# Antibody Fv Substitutions Against a Naegleria Ubiquitin-Like Domain-Containing Protein

Target, a ubiquitin-like domain-containing protein from Naegleria: MSMYVRIKQFKTTIFLHCDPIDTVLQLKERIKQLLNISEEHQRLYAVVGDDELQNDATLEELKIANDAVLYLTRFNEESQTWENINIPQPASDYDDQNEEED

Starting Fv, with heavy (HC) and light (LC) chains each numbered sequentially: VH: QVQLVQSGAEVKKPGASVKVSCRASGYTFLLYFISWVRQAPGQGLEWMGWIAPYDGHADYSQKLQGRVTMTTDTSTNTVYMELRTLQSDDTAVYYCARQAIIYDDDSDDYGLDVWGQGTTVTVSS VL: DVVMTQSPLSLPVTLGQPASISCRSSQSFDNEDDLNYFNWFQQGPGQSPRRLIYKISNRASGVPDRFSGSGSGTDFTLKISRVEAEDVGVYYCMQSLQLPLTFGGGTKVEIK

A model of the two together, with the target as the first chain:
């Protein structure tokens, strides 16, 4: 049984195939191969403001549904701090924002 | 130069299989899905599925589940789409197109941004 | 499955006149992230489709500025300000908000 999640890190989105029985660590392994971030420098969140997802939990145990958004933060080795979570904003009427008078 | 080059036209009988190739160049092959989209004569576009070259995982449209298989050869940056048990209504032009697995809000590389030239498959008795 | 409904299906246009194509989605694009998942494609006679507009309103590389896209929620519009002979073809909207990817039924633009 396959599913997918969208991993959001700041302005970047990763489309990630997975299975309900995959662990959070297995997701981090795939993210490492795509972004070259070691697993220990990754934190994943299902809900902004909640605790990070634990490596040994499965997606099924965490009740993560197909097409879910997960948030990724990276440890910044230079600053020795973790990134802030990027929170998506509500969409606006896009054409009004992009029109300019010539 | 980003490019997707497909194999040539095929004529098949009902019940046969066809395997179409799509060779990618000019970009990091592992970081883009290859979607397959077909177009029957005079009809619109129908997404068949996609494959991630990174891990070889494919998703297929429910309509074609069980008849289609997609595979990759990372040594030649090539994706294959095989459609089995062909019927006359599988007559179509088959396109491959890439879609970013990783994309930024500020970039223009998501969606089906580059398409192959198409491969005509004709199924006739 | 997300249904994309285009209108009109056929759009005969006089050269130099504007053209407008509508696409309605059965799923709303509510968040800024969702905007990434809406695209317009153009397919000239005998040609492969090419991406025309991404993220609702951004022109792909090499697309003339007479093409513009707009919309929000479930309703989207592609406009050609002055139709030229090379604009003849079929235009498709597409969503990648969720699998399966789905296209609109197409709008055939032709010169009358």
């Amino acid at each position: 049984m396959s599913m997918y999640v969208r991993i959001k890190q700041f302005k970047t989105t990763i489309f990630l195939h997975c299975d309900p029985i995959d662990t959070v660590l297995q997701l981090k392994e795939r993210i490492k191969q795509l972004l070259n971030i070691s697993e220990e420098h990754q934190r994943l969140y299902a809900v902004v403001g909640d605790d990070e997802l634990q490596n040994d939990a499965t997606l099924e145990e965490l009740k993560i549904a197909n097409d879910a958004v997960l948030y990724l933060t990276r440890f910044n080795e230079e600053s020795q701090t973790w990134e802030n979570i990027n929170i998506p904003q509500p969409a606006s009427d896009y054409d009004d924002q992009n029109e300019e008078e010539d | 130069q980003v490019q997707l080059v497909q194999s040539g036209a095929e004529v098949k009988k009902p019940g046969a299989s066809v395997k179409v190739s799509c060779r990618a160049s000019g970009y990091t092959f592992l970081l883009y899905f290859i979607s397959w989209v077909r177009q029957a004569p005079g009809q619109g576009l129908e997404w068949m599925g996609w494959i991630a070259p990174y891990d070889g995982h494919a998703d297929y449209s429910q309509k074609l589940q069980g008849r289609v298989t997609m595979t990759t050869d990372t040594s030649t940056n090539t994706v294959y789409m095989e459609l089995r048990t062909l019927q006359s209504d599988d007559t179509a032009v088959y396109y491959c197109a890439r879609q970013a697995i990783i994309y930024d809000d500020d970039s223009d590389d998501y969606g089906l941004d580059v398409w192959g030239q198409g491969t005509t498959v004709t199924v006739s008795s | 499955d997300v249904v994309m409904t285009q209108s009109p299906l056929s759009l005969p246009v006089t050269l130099g006149q504007p053209a407008s194509i509508s696409c309605r989605s059965s799923q709303s694009f509510d968040n800024e992230d969702d905007l990434n998942y809406f695209n317009w494609f153009q397919q000239g006679p005998g040609q492969s489709p090419r991406r025309l507009i991404y993220k609702i309103s951004n022109r792909a590389s090499g697309v003339p500025d007479r093409f513009s896209g707009s919309g929000s929620g479930t309703d989207f519009t592609l406009k050609i300000s002055r139709v030229e002979a090379e604009d003849v073809g079929v235009y498709y909207c597409m969503q990648s908000l969720q699998l399966p990817l789905t296209f609109g039924g197409g709008t055939k633009v032709e010169i009358k």

All structures and binding changes were predicted computationally, and none was confirmed by measurement.

## 1. HC Y103E and HC D104N

Both substitutions lay in CDR-H3, where HC Y103 rested against target T13 and paired with its backbone, and HC D104 hydrogen-bonded to target T12. Predicted binding was essentially unchanged relative to the reference (the best design so far, here the starting Fv), which was retained.

The hydrogen bonds survived, but the ring contact disappeared. HC F33 and HC W50 gained contacts with target Y4, possibly offsetting that loss and weaker engagement of target H17.

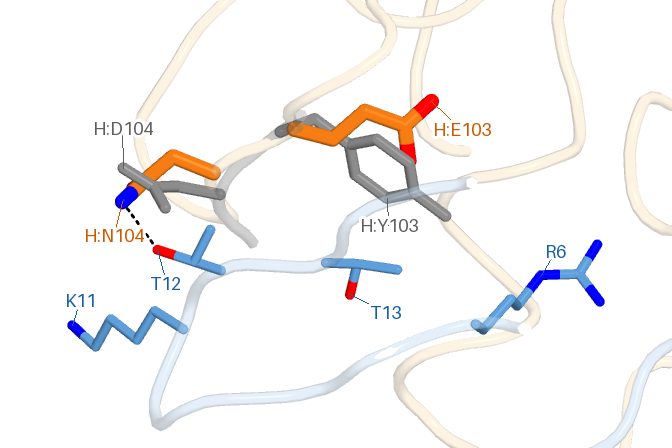
HC Y103E and HC D104N near target K11, T12 and T13, with old side chains gray, new ones orange and target residues blue. Dashes in these pictures mark polar contacts in a single prediction; a bond that most other predictions lack is treated as absent in the text.

## 2. HC Y54E and LC S57D

HC Y54 in CDR-H2 lay against target helix residue L34, while LC S57 in CDR-L2 only grazed target Y94. Binding after these substitutions was predicted to be weaker, and both were discarded.

Neither carboxylate found a stable partner, and hydrogen bonds to target H17 and R6 were lost elsewhere. Glutamate probably covered the leucine poorly, although the two substitutions were not separated.

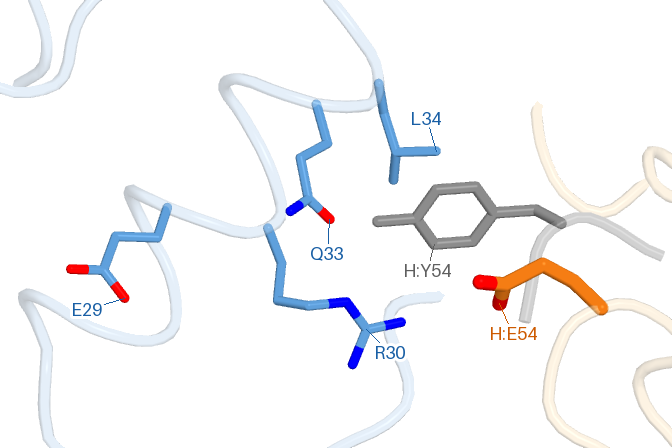
HC Y54E beside target R30, Q33 and L34.

## 3. HC W50V and HC Y54F

These CDR-H2 substitutions replaced HC W50, which contacted target F15, and HC Y54, which contacted target L34. Their predicted effect on binding was neutral, and the reference stayed.

Valine left F15 and only brushed target H17, while phenylalanine spread across target R30, Q33 and L34. HC D55 gained a salt bridge to R30, and HC D106 lost one to target K11. These gains and losses may have balanced.

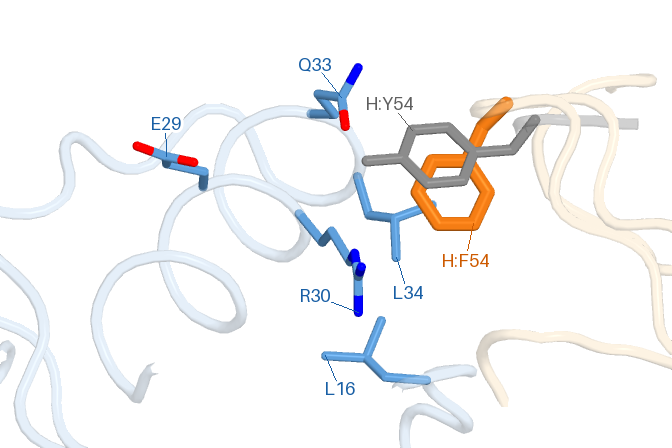
HC Y54F with target R30, Q33 and L34.

## 4. HC Y103F and LC N58R

HC Y103 made backbone and side-chain contacts with target T13, whereas LC N58 in CDR-L2 had no lasting target partner. The variant was predicted to bind about as well as the reference and was not adopted.

Phenylalanine preserved the T13 interactions and reached target F15, which HC W50 released. The arginine remained unengaged. The tyrosine hydroxyl therefore appeared dispensable.

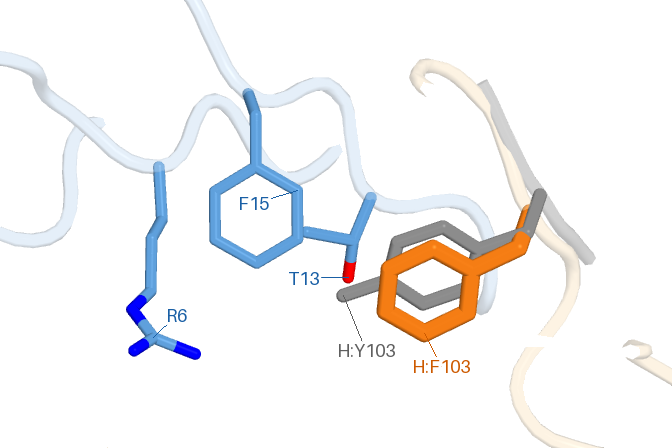
HC Y103F near target T13 and F15.

## 5. HC Y54F

This substitution alone removed the hydroxyl from the CDR-H2 ring that lay against target L34. Predicted binding was effectively unchanged, so tyrosine was kept.

Phenylalanine again contacted target R30, Q33 and L34, without evident benefit. Either ring seemed adequate on this helix. Comparison with variant 3 also suggested that HC W50V had cost little in that background.

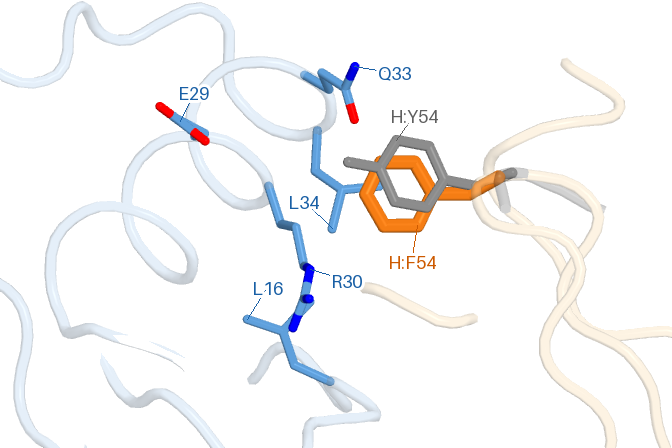
HC Y54F alongside target R30, Q33 and L34.

## 6. HC Y103K and LC D30S

HC Y103 sat against target T13, and LC D30 in CDR-L1 shared a backbone hydrogen bond with target A91. Binding after the two substitutions was predicted to be much weaker, and the reference was retained.

The complex could not be modelled reliably, leaving the new contacts unknown. Exchanging a ring for lysine and removing a carboxylate may have been unfavorable near a strand bearing target R6 and K8, but neither substitution could be blamed individually.

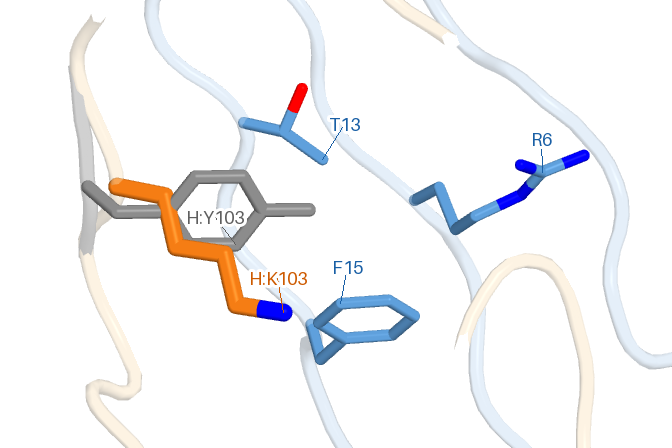
HC Y103K with target R6, T13 and F15.

## 7. HC F33W

HC F33 in CDR-H1 nestled against target strand residues F15 and H17. The predicted effect of HC F33W on binding was negative, and phenylalanine was kept.

No dependable binding orientation emerged. The larger indole may have crowded this site, but there were no reliable contacts to support that explanation.

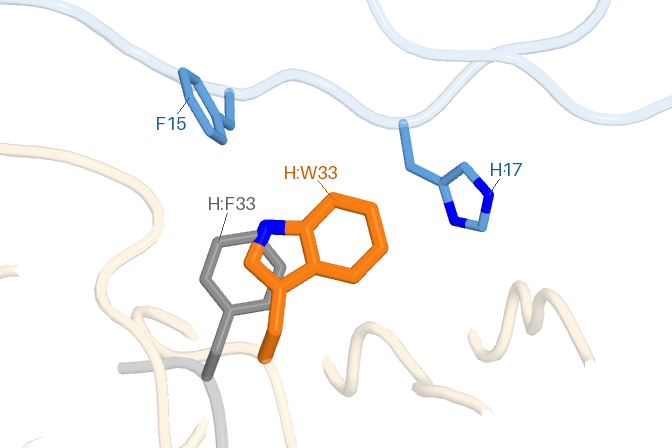
HC F33W next to target F15 and H17.

## 8. HC L30K and HC P53A

Neither HC L30 in CDR-H1 nor HC P53 in CDR-H2 had a persistent target contact. The variant was predicted to bind the target better and became the reference.

HC K30 formed a hydrogen bond to the backbone of target helix residue Q33, while HC A53 made no steady contact. Lysine offers both reach and a donor for an exposed carbonyl, which could explain the gain. Removing proline might also have relaxed CDR-H2, so the credit remained shared.

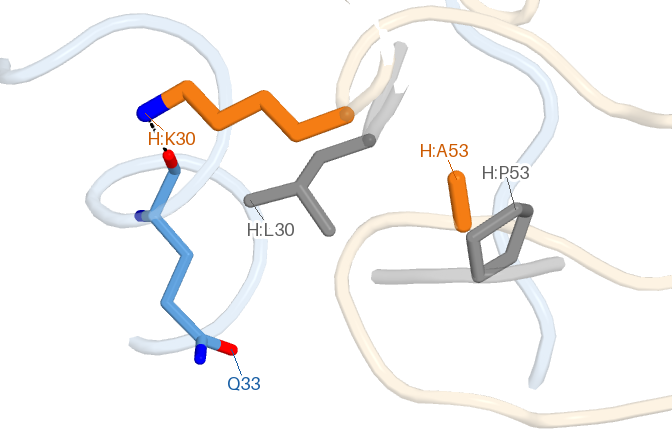
HC L30K and HC P53A with target Q33.

## 9. HC Y103E

HC Y103, with its ring and backbone against target T13, was now replaced alone. Predicted binding weakened relative to the new reference, and the substitution was rejected.

Glutamate kept the backbone hydrogen bond but lost the side-chain contact. Together with the tolerated phenylalanine, this suggested that a ring was useful here. The neutral result of variant 1 may have reflected compensation by HC D104N or the different background.

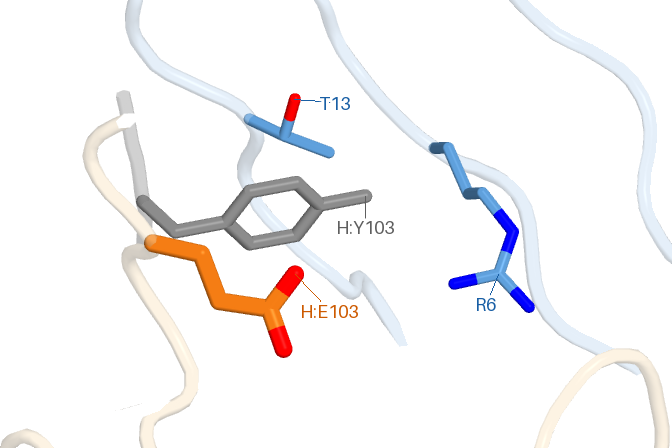
HC Y103E near target R6 and T13.

## 10. LC D33W

LC D33 in CDR-L1 lay against target K8 and formed a salt bridge with it. Binding after LC D33W was predicted to be about the same, and aspartate was retained.

Tryptophan gave up the salt bridge but contacted K8 along with target I87 and P90. The added nonpolar contact plausibly made up for the lost charge pair.

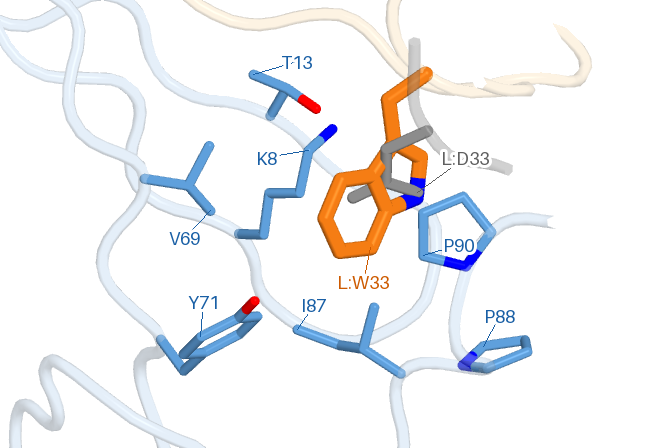
LC D33W among target K8, I87 and P90.

## 11. HC D105G and LC D33P

HC D105 in CDR-H3 lay against target loop residue K11 and paired with its backbone, while LC D33 bridged to target K8. The predicted effect on binding was negative, and neither substitution was kept.

Glycine only skimmed K11, and proline made no stable contact. The binder shifted, and LC Y37 and LC S96 lost interactions with target R6. Unlike tryptophan, proline offered nothing in place of the salt bridge, and glycine may have loosened CDR-H3. Either could have contributed.

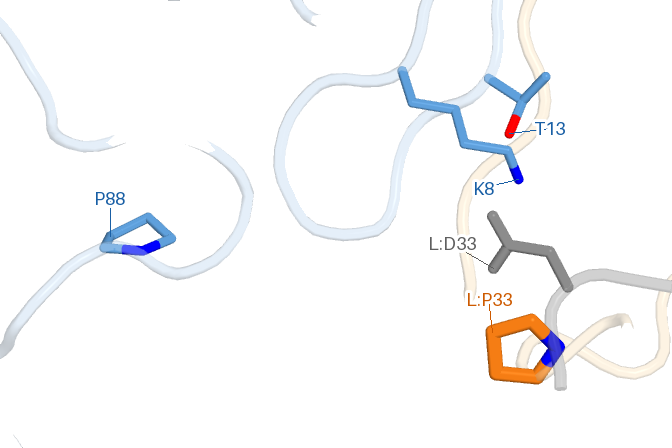
LC D33P with target K8 and T13.

## 12. HC I101V

HC I101 in CDR-H3 paired with the backbone of target F15 and, in this reference, also touched target L34. The variant was predicted to bind the target worse, so isoleucine stayed.

Valine preserved both interactions, but the binder moved and neighboring HC I102 lost contact with L34. The extra carbon of isoleucine may have helped seat the loop between the target strand and helix.

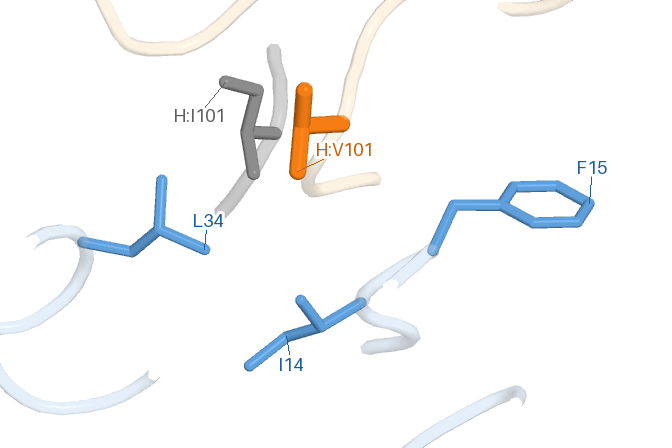
HC I101V beside target I14, F15 and L34.

## 13. HC D104W

HC D104 in CDR-H3 hydrogen-bonded to target T12 at the start of a strand. Predicted binding with HC D104W improved greatly, and this variant became the reference.

Tryptophan traded that bond for packing against target K11 and T12. The binder repositioned: HC F33 and HC W50 engaged target Y4, and framework residue HC W47 reached target M1. Contacts from HC D59 to target H17 and from LC S96 to target R6 were lost.

The indole probably covered the aliphatic parts of lysine and threonine, which neither aspartate nor asparagine could do as extensively. The gain belonged to this single substitution, though some of it may have come through the repositioning.

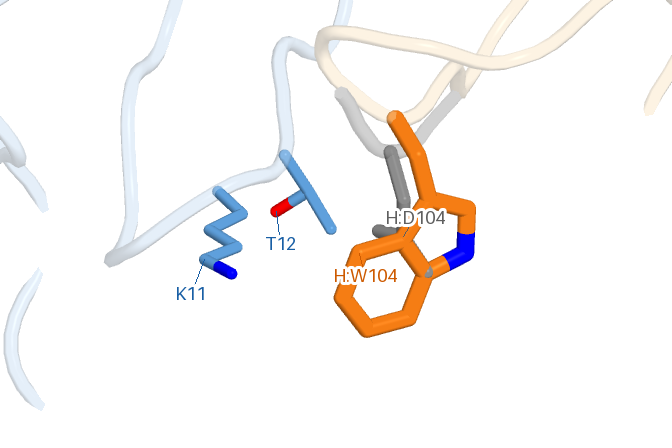
HC D104W against target K11 and T12.

## 14. LC E32D and LC Y37N

In CDR-L1 of the current reference, LC E32 had no stable target contact, while LC Y37 lay against target R6 and hydrogen-bonded to it. Binding after these substitutions was predicted to be far weaker, and both were discarded.

Aspartate remained unengaged, and asparagine scarcely reached R6. Contacts with target M1 and S2 also disappeared. Loss of the tyrosine, whose ring and hydroxyl both suit arginine, was the likelier cause, although it was not tested alone.

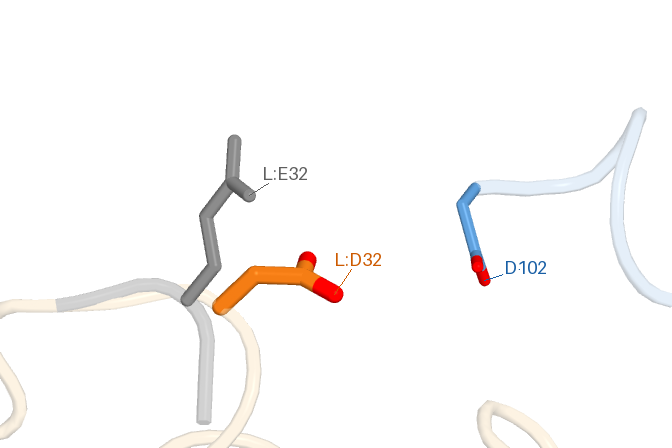
LC E32D near target D102, with the old binder superimposed on the new pose.

## 15. HC D109N

HC D109 in CDR-H3 made no sustained contact with the target. The predicted effect of HC D109N on binding was neutral, and the reference was unchanged.

Asparagine likewise found no partner, suggesting that this charge mattered little to recognition.

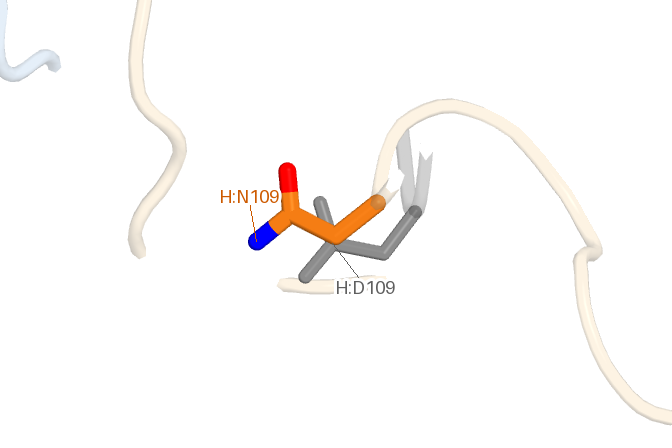
HC D109N, with no target residue close enough to be drawn.

## 16. LC S96T and LC Q98H

Neither LC S96 nor LC Q98, both in CDR-L3, steadily contacted the target in this reference. The variant was predicted to bind better and became the new reference.

LC T96 restored the backbone hydrogen bond to target R6, and LC H98 hydrogen-bonded to target loop residue D67. HC D105 also gained a bond to target T13. Branched threonine may have steadied the loop while histidine supplied a donor to the carboxylate, but their contributions were not separated.

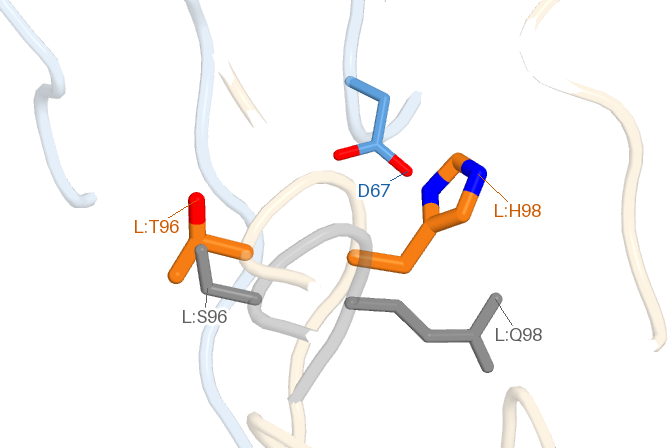
LC S96T and LC Q98H with target D67.

## 17. HC D105P

HC D105 lay against target K11, paired with its backbone and hydrogen-bonded to target T13. Predicted binding with HC D105P weakened sharply, and aspartate was retained.

Proline still touched K11 but made neither hydrogen bond, and contacts with target M1, Y4 and H17 were lost elsewhere. Proline lacks a backbone amide hydrogen and restricts loop geometry. As with glycine in variant 11, the loss was consistent with disrupted pairing along the target strand.

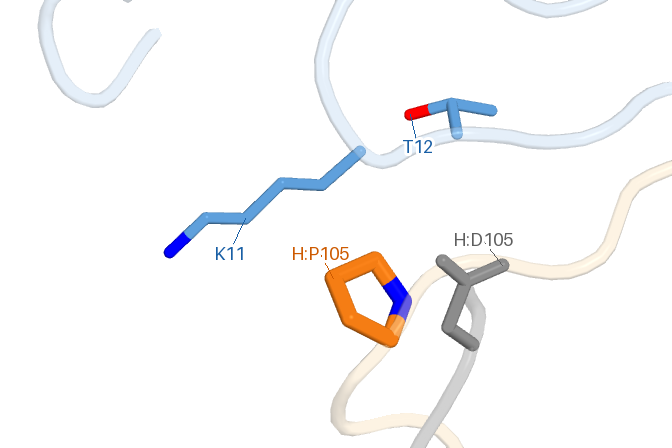
HC D105P near target K11 and T12, with the old binder superimposed on the new pose.

## Final design and target preferences

Variant 16 was the best overall, carrying HC L30K, HC P53A, HC D104W, LC S96T and LC Q98H. Its interface was modelled with confidence, and it was predicted to bind far better than the starting Fv.

Final sequence: VH: QVQLVQSGAEVKKPGASVKVSCRASGYTFKLYFISWVRQAPGQGLEWMGWIAAYDGHADYSQKLQGRVTMTTDTSTNTVYMELRTLQSDDTAVYYCARQAIIYWDDSDDYGLDVWGQGTTVTVSS VL: DVVMTQSPLSLPVTLGQPASISCRSSQSFDNEDDLNYFNWFQQGPGQSPRRLIYKISNRASGVPDRFSGSGSGTDFTLKISRVEAEDVGVYYCMQTLHLPLTFGGGTKVEIK

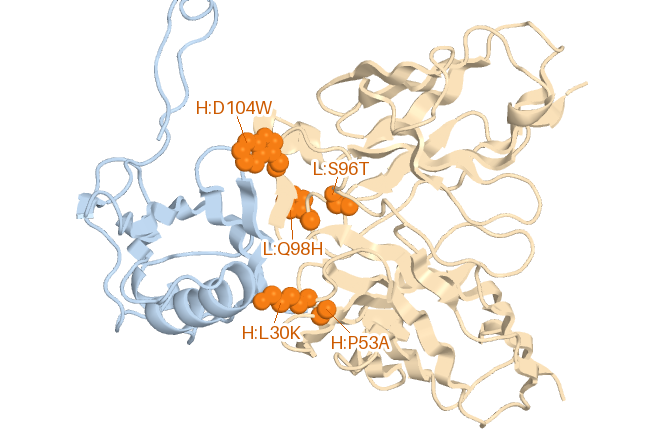
The final complex, with the target pale blue, the binder pale orange and side chains that differ from the start as orange spheres.

The predictions favored a CDR-H3 whose backbone paired with target F15, T13 and K11 through HC positions 101, 103 and 105. The preferred side chains were isoleucine at HC 101, tyrosine or phenylalanine at HC 103, aspartate at HC 105 and, most clearly, tryptophan at HC 104 over target K11 and T12.

Around this core, the models favored phenylalanine at HC 33 against target Y4 and F15, a ring at HC 54 against target L34, and tyrosine at LC 37 against target R6. Target K8 accepted either aspartate or tryptophan at LC 33. Donors for the target Q33 backbone and D67 came with the paired substitutions HC L30K with HC P53A, and LC S96T with LC Q98H.

The predictions disfavored proline at HC 105, valine at HC 101, tryptophan at HC 33 and glutamate alone at HC 103. With less certainty, because each was tested only in a pair, they also argued against HC Y54E, HC Y103K, HC D105G, LC D33P and LC Y37N.